A tyrosine on one strand of the target, the 8-oxo-dGTP diphosphatase of Brevibacillus, is the landmark of this site, offering a binder both an aromatic ring and a stretch of backbone for hydrogen bonding. Every structure and outcome here is a computed prediction, and none has been measured at the bench.

Target sequence: MIRYTICFLKQGSRFLMLNRFHPPTMGLWNGVGGKIEPGESPLMSVLREVWEETGIRLETATYKGVISWKLDGSLTGGMHAFLAELPDDLIYATPSLVEEGVLAWKEEDWLLHPDNSGVPENLPLFLPVMLSTTDCFAYHFDYSKGRVVAHEKRPLPELIK

Starting minibinder, 63 residues: MRFILVDDLLHIQDKKGNVLASIDLKKEVKNEDEIRKAVSKYVPDEKDLEKLVKKIMELLGLI

That tyrosine, Tyr63, and the target's Pro42 and Leu43 meet the binder's second strand and the loop after it. The target's tail, from Leu156 to Ile160, runs along the binder's first strand and second helix.

## Step 1: Arg2Lys

Arg2, on the binder's first strand, hydrogen-bonds to the backbone of target Thr134 and forms a salt bridge with Glu158. The predicted binding verdict on Arg2Lys is steady, and the working design stays as it is. Lysine loses the salt bridge but keeps the backbone bond and adds another to Thr134, suggesting that the charge pair is dispensable.

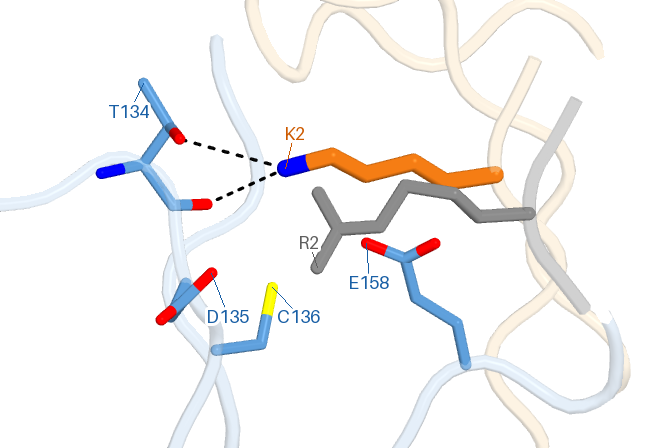
Arg2Lys, with the old side chain in gray, the new one in orange, and target Thr134, Asp135, Cys136 and Glu158 in blue. The close-ups each come from a single predicted structure, whose polar contacts are dashed; the text goes by what most predictions agree on, which may be fewer bonds.

## Step 2: Arg2Phe/Phe3Val/Ile4Phe

Binder Arg2 holds target Thr134 and Glu158, Phe3 pairs its backbone with target Leu159 and touches Ile160, and Ile4 rests on target Leu156 and Glu158. The bottom line on Arg2Phe/Phe3Val/Ile4Phe is far poorer predicted binding, and the set is dropped. The binder can no longer be placed reliably, so there are no new contacts to interpret and no single mutation to blame.

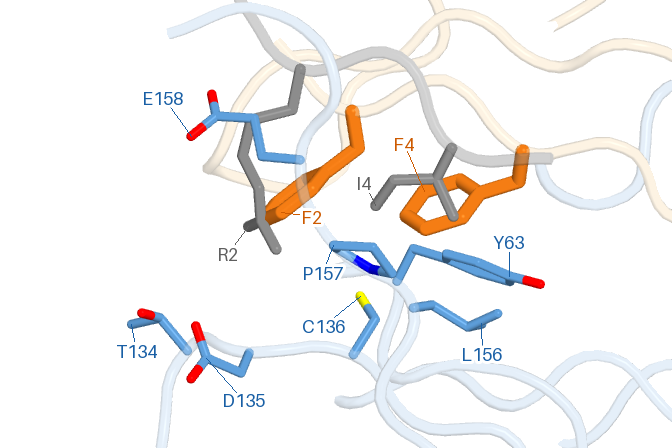
Arg2Phe and Ile4Phe near target Tyr63, Thr134, Leu156 and Glu158.

## Step 3: His11Phe

His11, on the binder's second strand, lies against target Pro42 and Tyr63. Relative to the working design, His11Phe makes the modelled interaction much stronger, and it is carried forward. Phenylalanine keeps both contacts and reaches target His80, while the backbone of binder Val19 gains hydrogen bonds to target Thr60 and Ala61. A nonpolar ring probably suits this cluster of rings better than a polar imidazole does.

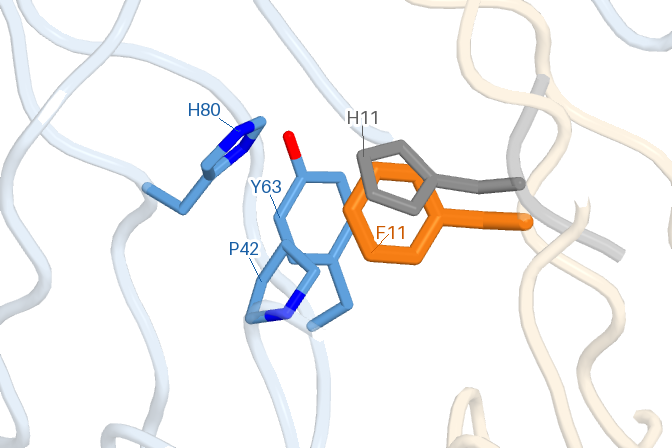
His11Phe among target Pro42, Tyr63 and His80.

## Step 4: Lys15Ser

Lys15 sits in a binder loop and has no lasting contact with the target. The binder bearing Lys15Ser is predicted to hold about as well as the working design, which is retained. Serine only grazes target Thr134, so there is probably little to gain or lose.

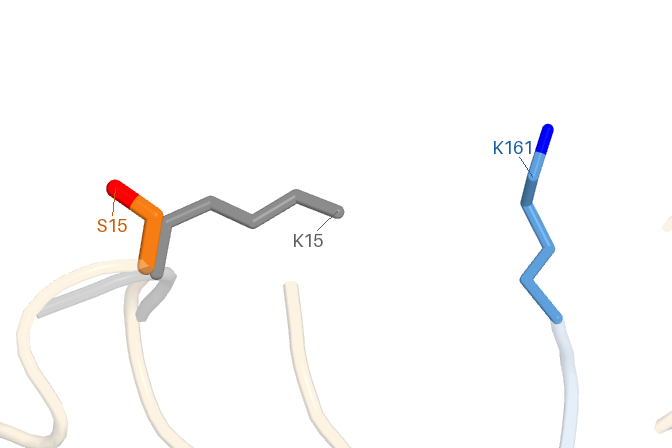
Lys15Ser with target Lys161.

## Step 5: Asn18Lys/Ser22Val

In the binder's loop, Asn18 touches target Thr60 and hydrogen-bonds to Thr62, while Ser22, on its third strand, brushes target Ser41 and Pro42. Asn18Lys/Ser22Val is expected to raise affinity, and both mutations join the working design. Lys18 keeps the Thr60 contact without the hydrogen bond, and Val22 settles against Ser41. Valine's closer fit and preference for strands may help, but the two effects cannot be separated.

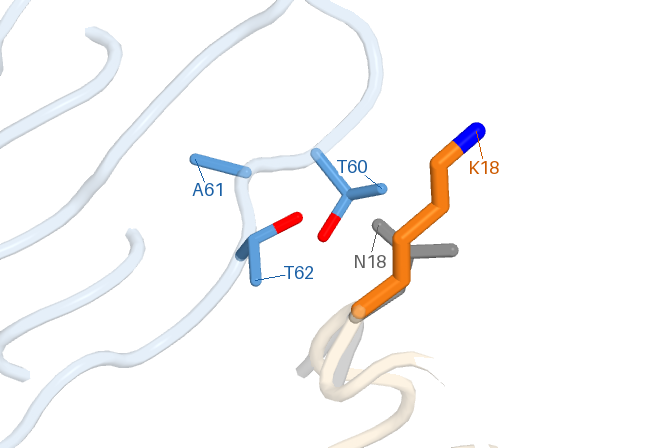
Asn18Lys beside target Thr60, Ala61 and Thr62.

## Step 6: Leu5Gln/Phe11His

Binder Leu5 leans on target Leu159, and binder Phe11 on target Pro42, Tyr63 and His80. The computed verdict on Leu5Gln/Phe11His is that binding worsens, so neither is kept. Gln5 still reaches Leu159, but His11 loses His80. This mirrors step 3 and points to the loss of phenylalanine, although glutamine may add a cost of its own.

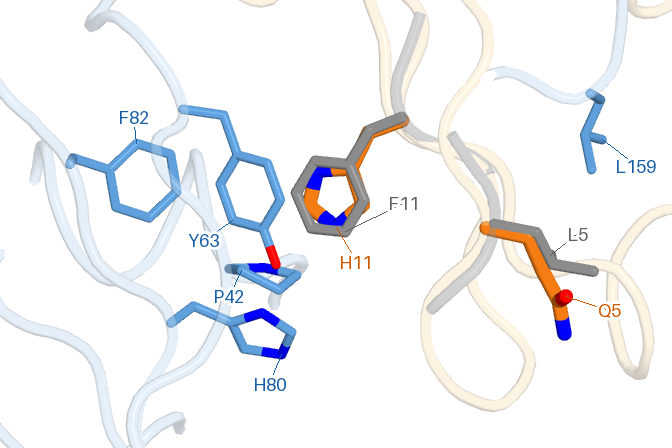
Phe11His and Leu5Gln with target Pro42, Tyr63, His80, Phe82 and Leu159.

## Step 7: Arg2Lys/Leu52Val/Leu59Val

Binder Arg2 engages target Thr134 and Glu158. On the binder's second helix, Leu52 and Leu59 both touch target Leu159, and Leu52 also meets target Ile160. The bottom line on Arg2Lys/Leu52Val/Leu59Val is essentially unaffected predicted binding, and the working design stands. Lysine again keeps the Thr134 backbone bond without the salt bridge. Both valines draw back from Leu159, but binder Ile56 now contacts it, perhaps compensating.

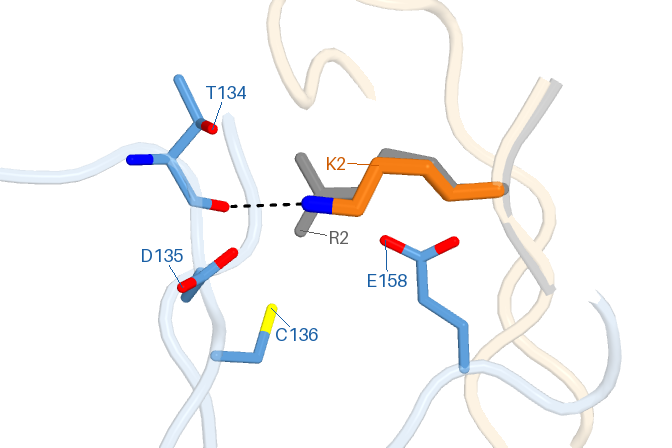
Arg2Lys near target Thr134, Asp135, Cys136 and Glu158.

## Step 8: Arg2Tyr

Binder Arg2 still links the backbone of target Thr134 with the side chain of Glu158. Compared with the working design, Arg2Tyr weakens the predicted interaction and is set aside. Tyrosine lies against Glu158 but makes neither the salt bridge nor the hydrogen bond. Since lysine gives up the salt bridge without penalty, the missing Thr134 bond or positive charge is the likelier cause.

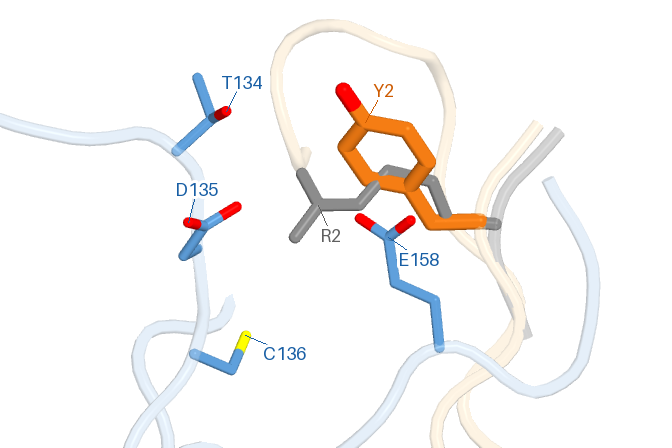
Arg2Tyr near target Thr134, Asp135, Cys136 and Glu158.

## Step 9: Val19Ile

Val19, in the binder's loop, nestles against target Leu43 and Tyr63, with its backbone bonded to Thr60 and Ala61. The binder bearing Val19Ile is predicted to stick far less well than the working design, so valine stays. Isoleucine keeps the side-chain contacts and reaches target Phe82, but both backbone hydrogen bonds disappear. One extra carbon seems enough to lift the loop from its partners.

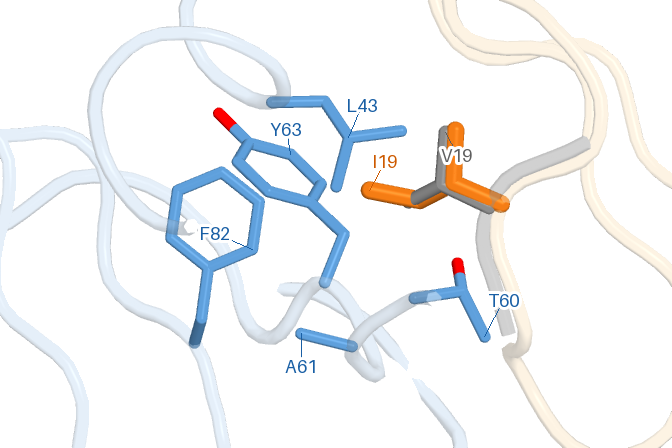
Val19Ile among target Leu43, Thr60, Ala61, Tyr63 and Phe82.

## Step 10: Phe3Leu/Lys15Glu/Val22Met

Binder Phe3 pairs its backbone with target Leu159 and touches both that residue and Ile160. Binder Lys15 skims target Thr134, and binder Val22 meets target Ser41. Phe3Leu/Lys15Glu/Val22Met is expected to lower affinity sharply and is discarded. Leu3 keeps the backbone bond but no longer packs against Leu159, Glu15 stays peripheral, and Met22 spreads onto target Pro42 and Leu43. The lost ring or the longer methionine could be responsible, though neither is isolated.

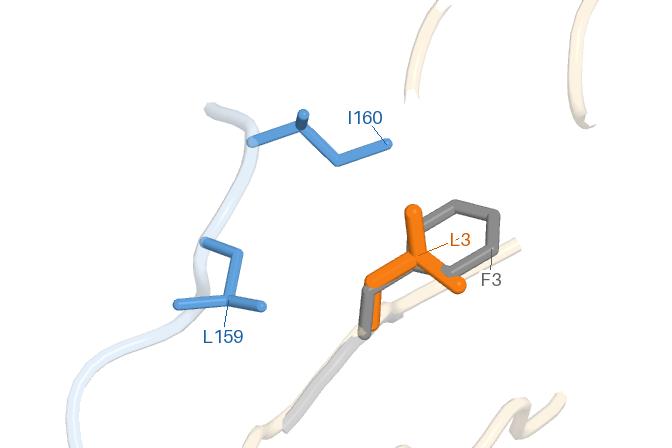
Phe3Leu beside target Leu159 and Ile160.

## Step 11: Val19Phe/Val22Met

Binder Val19 contacts target Leu43 and Tyr63 and bonds to Thr60 and Ala61, while binder Val22 sits on target Ser41. For Val19Phe/Val22Met, the predicted verdict is greatly worsened binding, and the pair is dropped. Phe19 retains only Leu43, and Met22 adds target Pro42. As with isoleucine, the backbone bonds at position 19 vanish, which suggests crowding, although methionine may share the blame.

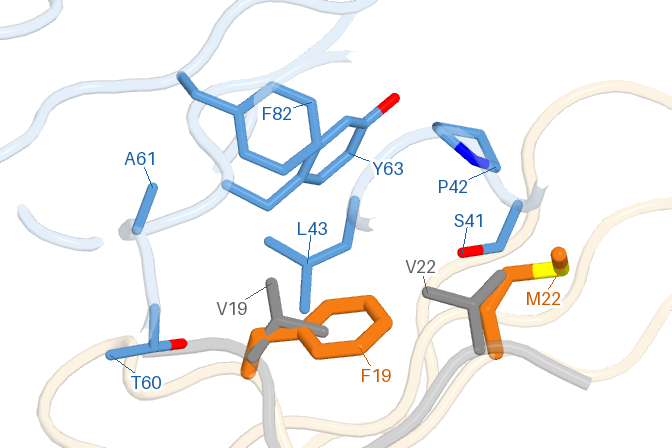
Val19Phe and Val22Met with target Ser41, Pro42, Leu43, Thr60, Ala61 and Tyr63.

## Step 12: Lys16Ile/Val22Met

Lys16, in the binder's loop, has only glancing contact with target Thr62 and Thr134, and binder Val22 rests on target Ser41. Lys16Ile/Val22Met comes down to poorer computed binding and is not kept. Ile16 is just as marginal, while Met22 extends to target Pro42 and Leu43. The contacts do not explain the decline, but Val22Met now appears in three losing designs, making it suspect even without a test on its own.

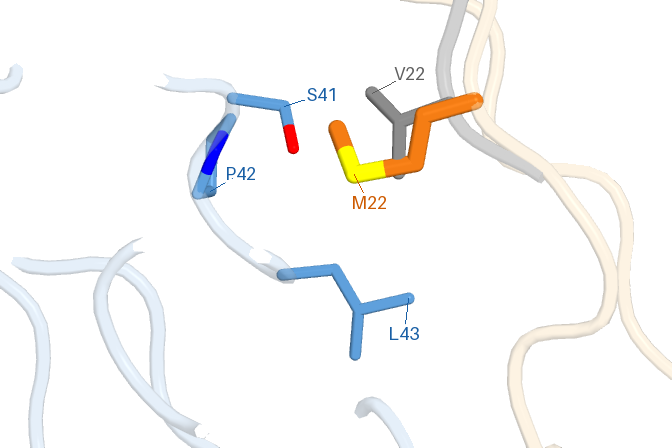
Val22Met against target Ser41, Pro42 and Leu43.

## Step 13: Lys15Glu/Lys55Glu/Leu59Val

Binder Lys15 grazes target Thr134, while Lys55 and Leu59, on the binder's second helix, touch target Leu159. Relative to the working design, Lys15Glu/Lys55Glu/Leu59Val makes the modelled interaction stronger, and all three are carried forward. Glu55 lies against target Ile160 and hydrogen-bonds to its backbone, Val59 leaves the interface, and Glu15 remains at its edge. Binder Arg2 also gains a salt bridge with target Asp135 and another bond to Thr134. The new hold on the tail is a plausible cause, but no variant isolates it.

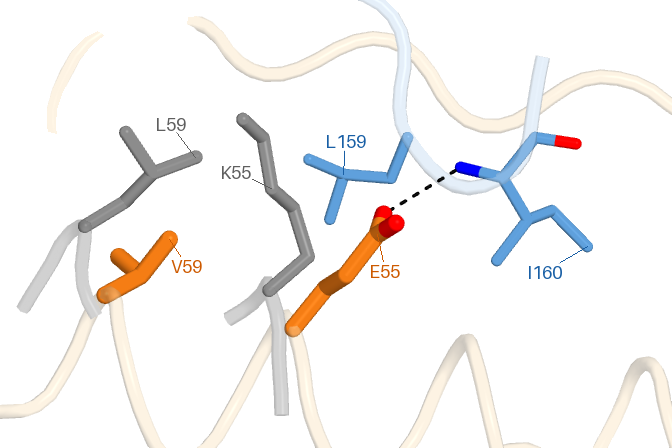
Lys55Glu and Leu59Val near target Leu159 and Ile160.

## Step 14: Gln13Met

Gln13, on the binder's second strand, only just reaches target Tyr63 and Cys136. With Gln13Met, the binder is predicted to stick about as well as the working design, and glutamine stays. Methionine makes fuller contact with both residues, but binder Arg2 loses its newly gained links to target Thr134 and Asp135. The changes may cancel out.

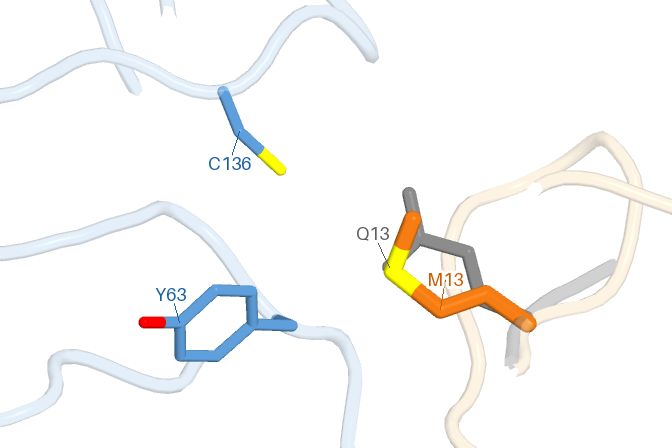
Gln13Met beside target Tyr63 and Cys136.

## Step 15: Glu15Ala

Binder Glu15 makes only faint contact with target Thr134. Glu15Ala is expected to leave affinity intact, and the working design is unchanged. Alanine skims the same residue, which suggests that the glutamate at this position contributes little to the gain in step 13.

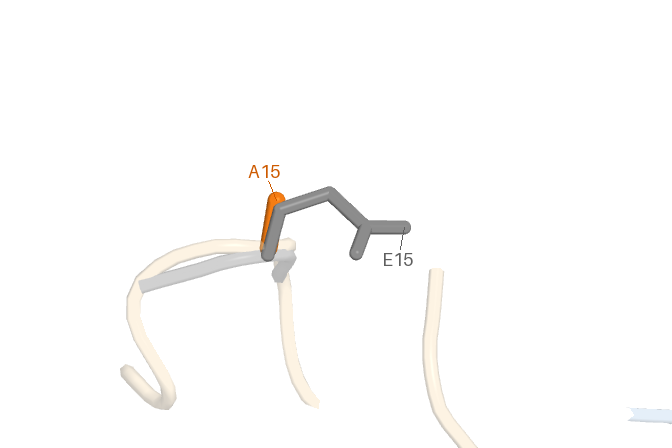
Glu15Ala, with no target residue close enough to be drawn.

## Step 16: Gly17Gln

Gly17, in the binder's loop, shares a backbone hydrogen bond with target Tyr63. The computed verdict on Gly17Gln is steady binding, so glycine remains. Glutamine preserves that bond, touches target Thr62, Lys64 and Thr134, and adds hydrogen bonds to Tyr63, Lys64 and Thr134. These bring no clear benefit, perhaps because fixing a flexible side chain and displacing its water offset the gain.

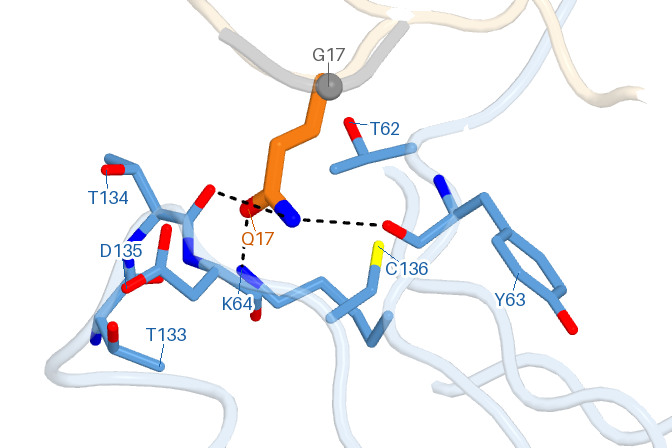
Gly17Gln among target Thr62, Tyr63, Lys64 and Thr134.

## Step 17: Val6Tyr/Gln13Trp/Glu55Trp

Val6, on the binder's first strand, contacts target Tyr63, His80 and Leu156. Binder Gln13 brushes target Tyr63 and Cys136, and binder Glu55 bonds to the backbone of target Ile160. The bottom line on Val6Tyr/Gln13Trp/Glu55Trp is much poorer predicted binding, and the set is rejected. Tyr6 trades Tyr63 for target Ile2 and Val66, Trp13 presses on Tyr63 and Cys136, and Trp55 leaves Ile160 for target Pro157 through Leu159. Binder Gly17 also loses its bond to Tyr63, so the combined bulk probably shifts the binder.

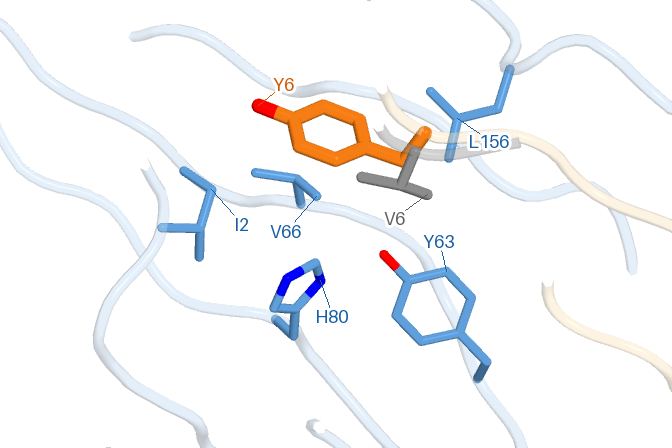
Val6Tyr among target Ile2, Tyr63, Val66, His80 and Leu156.

## The resulting design

The best design overall comes from step 13 and carries His11Phe/Lys15Glu/Asn18Lys/Ser22Val/Lys55Glu/Leu59Val. It is predicted to bind far better than the starting design, and its interface is modelled with confidence.

Final sequence: MRFILVDDLLFIQDEKGKVLAVIDLKKEVKNEDEIRKAVSKYVPDEKDLEKLVKEIMEVLGLI

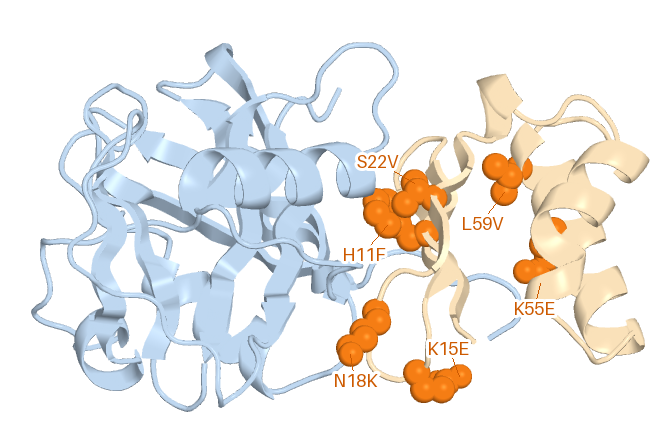
The final complex, with the target in pale blue, the binder in pale orange and the side chains that differ from the start as orange spheres.

## What this target wants

Around target Tyr63, the predictions favor closely fitted nonpolar side chains. The clearest cases are phenylalanine at binder position 11, against target Pro42, Tyr63 and His80, and valine at position 19, apparently small enough to let its backbone bond to target Thr60 and Ala61. At binder position 2 they favor arginine or lysine, which can reach the backbone of target Thr134.

Along the target's tail, the favored design pairs the backbones of binder Phe3 and Leu5 with target Leu159 and Pro157, and sets binder Glu55 against target Ile160. Support for these residues, as for Val6, Lys18 and Val22, comes only from combined mutations. Binder position 15 is permissive, while 13 accepts methionine and 17 glutamine.

The predictions argue against an aromatic residue at binder position 2, anything larger than valine at 19 and, less certainly, methionine at 22 or several new bulky rings at once. Above all, they favor preserving hydrogen bonds that involve the backbone, since extra side-chain contact repeatedly fails to make up for their loss.